Q: Which residue of this site stands out?

A: A glycine in the nucleotide-binding loop of the target, a CobQ/CobB/MinD/ParA domain protein from Acidianus. Having no side chain, it leaves its backbone accessible. Every structure here, and every gain, loss or tie, is computed rather than measured.

Q: The target sequence is MIRITFVSPKGGVGKSTIIYYVTKLLSDKFKTLIVDLTDSATLSRLFGIQNNILADDGYFADKGNVGVISFSRISNNDNLDLEKITLKYKEILGDYSLILVEYPIHFYSKSIKIEYEIFNSLLKTKNYIFSVTIPQDIIIKSTLNYTSSLISYLSSINKDIYDEALIINMVKDIKIKDVANYHNNVFSIKFNYDLIFKGFYNVDPPDDFLQISKFIENLIE

The starting 92-residue minibinder is MLGVLVLMFSGEIDEEEFEKIVKYFSEPVQEKIREGRENFEDASEEELREVAEAILEDLEESGNVFAIEFAENFDDYVEALVELRDLQRAKH

Binder E69 touches target G11 and S40 and hydrogen-bonds to the backbone of that glycine, G12. What does E69R do to binding?

A: Predicted binding becomes much weaker, with no reliable placement of the binder. A loop that normally holds phosphate probably suits a carboxylate better than a long, positive side chain.

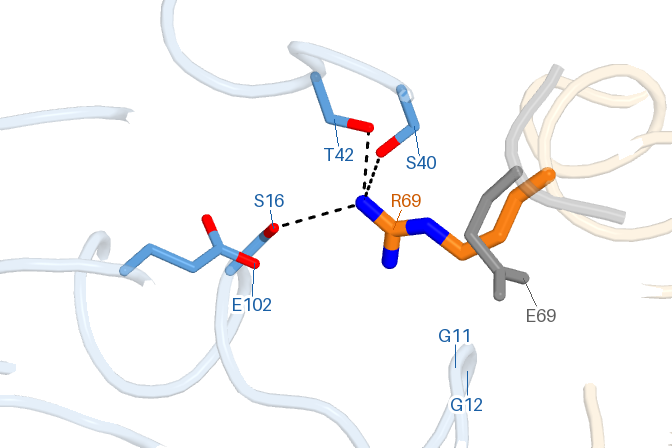
E69R near target G11, G12 and S40, with the old side chain gray, the new one orange and target residues blue. In every panel, a dashed line is a polar contact in that particular model; the discussion ignores those that don't recur across predictions.

Q: Binder N64 hydrogen-bonds to the backbone of target I196. With N64Q, is the complex more or less stable?

A: Less stable, as modelled. The bond moves to target F197's backbone, and binder E69 loses contact with target G11. The extra length may shift the binder.

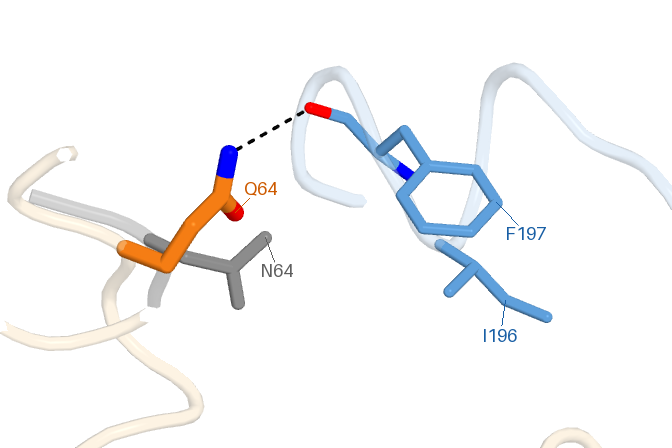
N64Q beside target I196 and F197.

Q: Binder Y24 rests on target Y193 and F197. Say we make Y24W: gain, loss or no real change?

A: No real change is predicted. Tryptophan keeps both contacts and adds target K198, so either aromatic ring seems adequate.

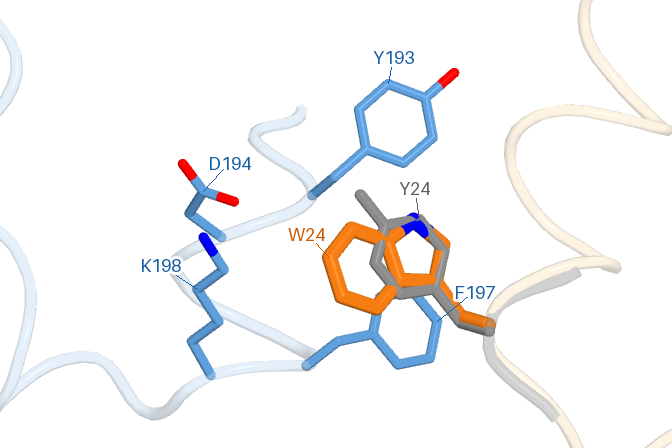
Y24W with target Y193, F197 and K198.

Q: The next candidate combines L2V, F25V and N73H. Binder L2 touches target K10, G12 and I134, with a backbone hydrogen bond to G12. F25 meets target F197, and N73 grazes target G11 and I105. How does binding change?

A: It erodes sharply in the prediction, leaving no trustworthy pose. The smaller valines may give up packing, but no single substitution can be blamed.

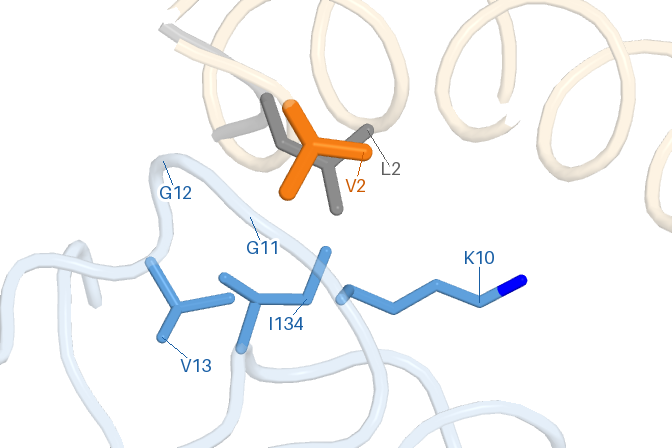
L2V near target K10, G12 and I134.

Q: Binder F66 lies against target I196 and F200. Your call on F66D: keep, cut or indifferent?

A: Indifferent; predicted binding is flat. Aspartate only brushes I196, while binder V4 picks up target F197. The contacts don't fully explain why losing the ring costs so little.

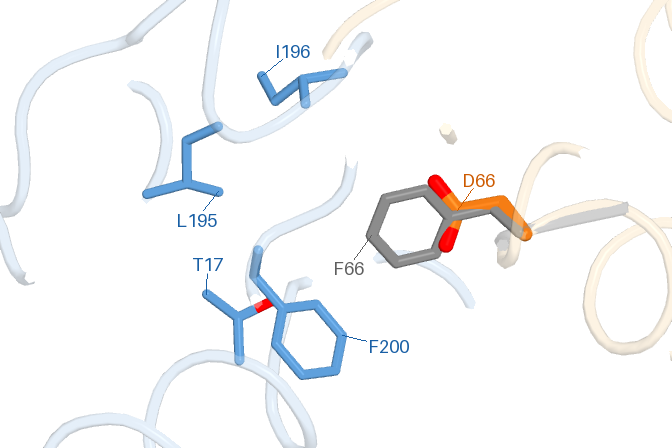
F66D beside target I196 and F200.

Q: Binder F25 touches target F197, E69 the glycine loop, and L87 target I138. What follows from F25L, E69M and L87E together?

A: Computed binding becomes far weaker, and the pose is uncertain. Losing the E69 carboxylate is a plausible cause, as with E69R, but the other substitutions may contribute.

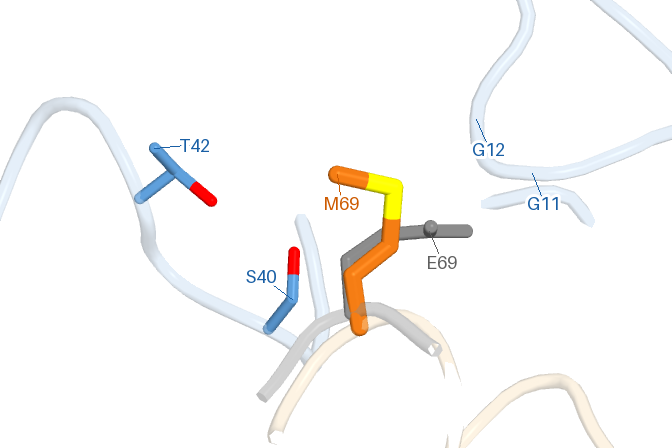
E69M near target G11, G12 and S40.

Q: Binder L2 sits at the glycine loop, Y24 on target Y193 and F197, and F66 on target I196 and F200. Do L2I, Y24M and F66V make the complex more or less stable?

A: Much less stable by prediction, with no dependable pose. Both candidates with a beta-branched residue at position 2 fare badly, hinting that leucine's shape matters, though neither isolates it.

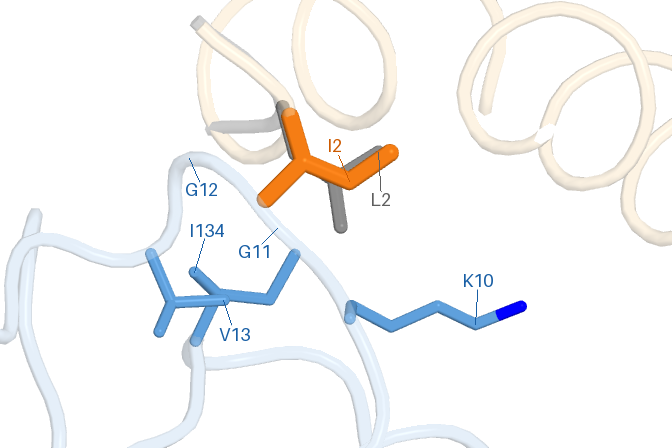
L2I near target K10, G12 and I134.

Q: Binder I21 contacts target F191 and Y193. Gain, loss or no real change with I21V?

A: No real change is expected. Valine keeps only Y193, and binder L87 loses target I138. Those lost contacts apparently count for little here.

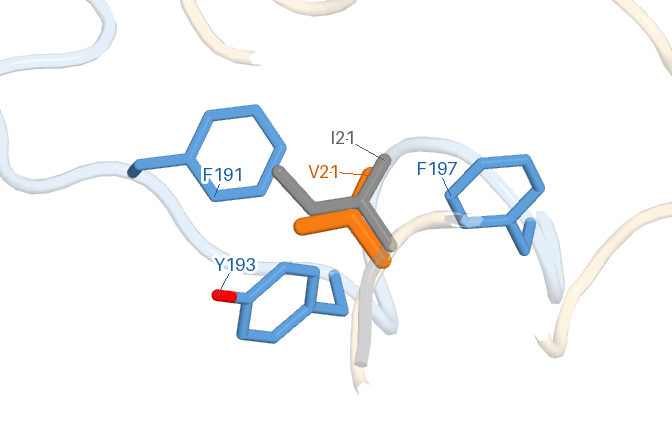
I21V with target F191, Y193 and F197.

Q: Binder V65, in a loop, touches target Y201. Briefly, what does V65Y do?

A: It leaves modelled binding about as is. Tyrosine keeps Y201, reaches target T42 and L46, and hydrogen-bonds to their backbones. Binder M1 gains target I196, but E69 loses target G11, so the ring may trade one fit for another.

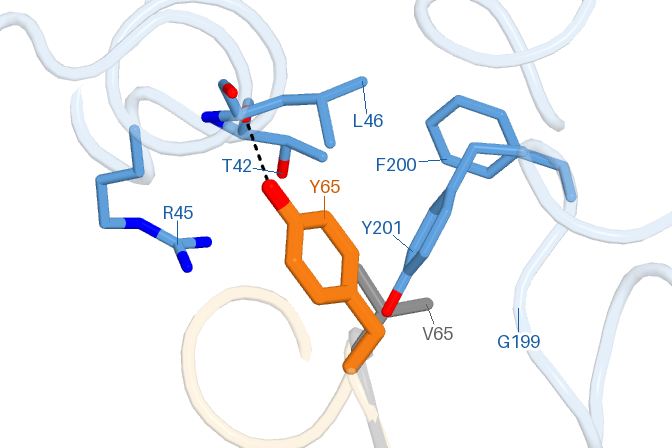
V65Y among target T42, L46 and Y201.

Q: From that same valine against target Y201, what is your call on V65I?

A: Keep; predicted binding improves, making this the running best. Isoleucine touches target T42, F200 and Y201. One extra carbon probably fills this largely hydrophobic space without the adjustment tyrosine requires.

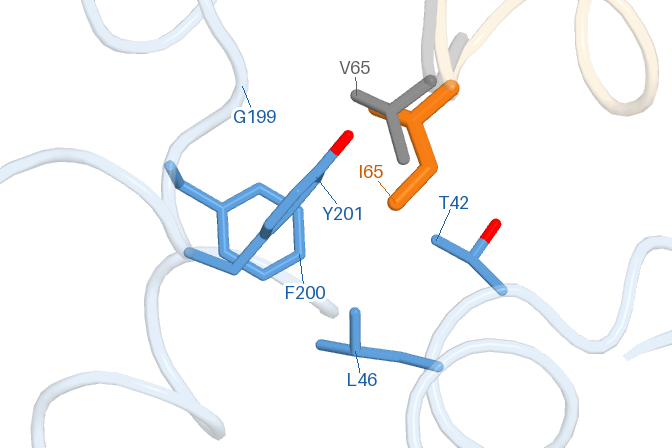
V65I among target T42, F200 and Y201.

Q: Binder L87 leans on target I138. What consequence does L87I have for the running best?

A: Essentially none, as computed. Isoleucine touches I138 too, suggesting either shape serves.

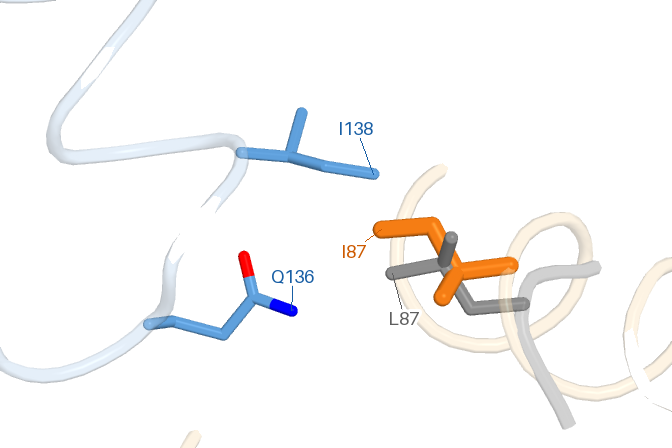
L87I near target Q136 and I138.

Q: Binder A80 has no consistent target contact. More or less stable with A80F?

A: More stable, the predictions say, and it joins V65I in the running best. Phenylalanine reaches target Q136 and I139, while binder Y77 now touches target G11 and hydrogen-bonds to its backbone. The ring likely bridges a gap alanine cannot, and may settle the helix against the loop.

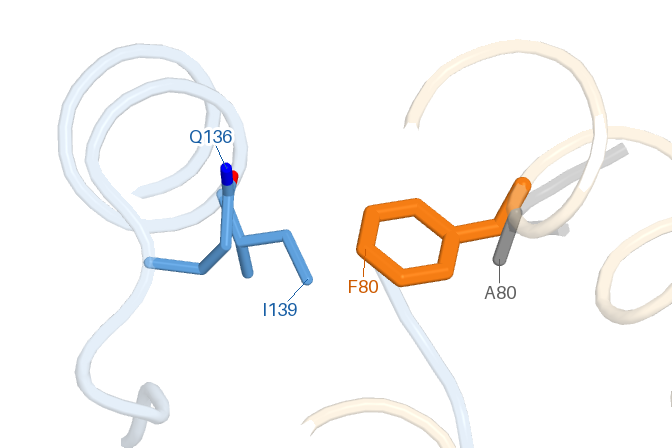
A80F beside target Q136 and I139.

Q: Binder I68 touches target S40 and R45, while F74 and E83 make no lasting target contact. Say we add I68E, F74L and E83L: gain, loss or neither?

A: Neither, in the model, so these are not carried forward. E68 forms a salt bridge with R45 but loses S40, L83 meets target I138, and L74 still makes no steady contact. Binder E17 and I65 add packing with target K172 and L46, respectively. The contacts don't explain the tie.

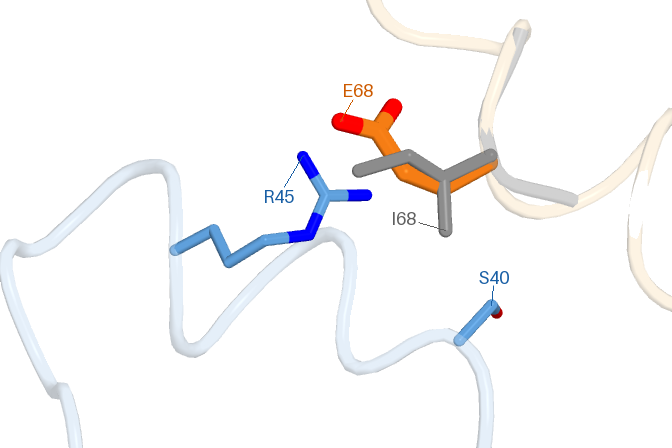
I68E beside target S40 and R45.

Q: Consider S62K, I68E and E72V. Binder S62 has no steady target contact, I68 touches target S40 and R45, and E72 touches S40 and salt-bridges target R73. How do they change binding?

A: They boost predicted binding, and all three enter the running best. E68 keeps S40 and R45 and takes over the R73 salt bridge, V72 packs against target D39 and S40, and K62 makes no steady contact. Elsewhere, binder V4 trades target F191 for F197, binder I21 and Y24 leave target Y193, and binder E69 adds packing on target G12.

In the starting design, E72 sits near the like-charged D39. Moving the acid may relieve repulsion while preserving the salt bridge, though no substitution earns credit alone.

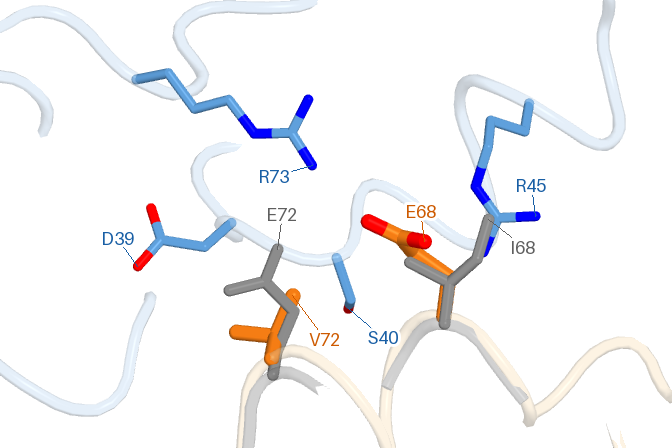
I68E and E72V with target D39, S40, R45 and R73.

Q: Binder L87 still touches target I138. Keep, cut or indifferent on L87I in this background?

A: Indifferent; expected binding is flat again. The I138 contact persists, and leucine stays.

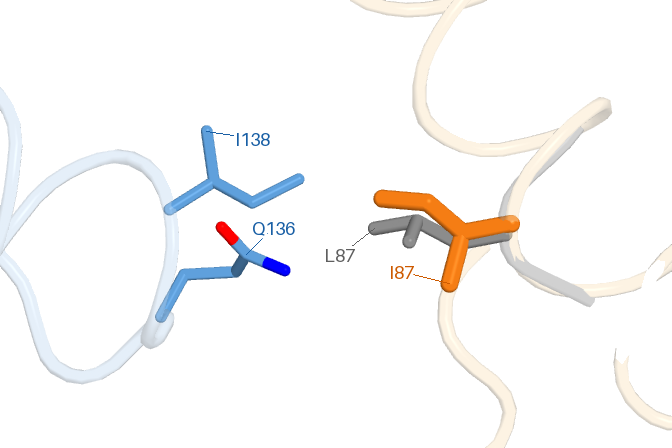
L87I with target Q136 and I138.

Q: Which design is best overall?

A: The one carrying S62K, V65I, I68E, E72V and A80F. Its predicted binding is far better than the start's, and its interface is modelled with confidence.

Its sequence is MLGVLVLMFSGEIDEEEFEKIVKYFSEPVQEKIREGRENFEDASEEELREVAEAILEDLEEKGNIFAEEFAVNFDDYVEFLVELRDLQRAKH

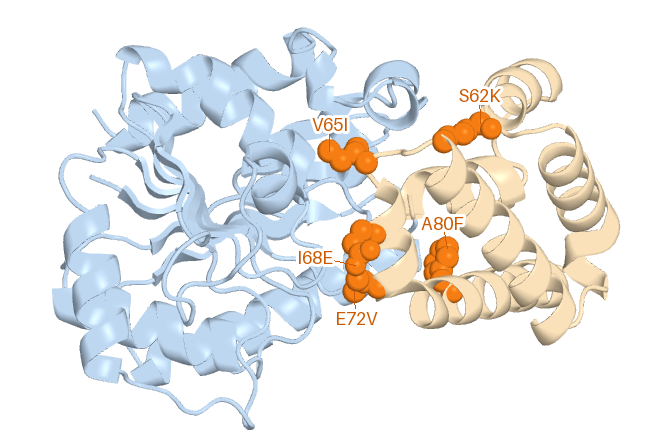
The final complex, with the target pale blue, the binder pale orange and side chains that differ from the start as orange spheres.

Q: What does this target want from a binder?

A: At the glycine loop, the predictions favor keeping binder E69 and, less certainly, L2, with M1, L2, E69 and Y77 hydrogen-bonding to the target backbone. They favor short N64 at target I196, isoleucine at 65 against target T42, F200 and Y201, and a large hydrophobic ring at 80 against target Q136 and I139. As a combination, they favor an acid at 68 near target R45 and R73 with a nonpolar residue at 72 beside target D39.

Binder positions 21, 24, 66 and 87 tolerate the single substitutions tried. The predictions argue against arginine at 69, glutamine at 64 and, tentatively, beta-branching at 2. They also warn against assuming that extra contacts bring tighter binding.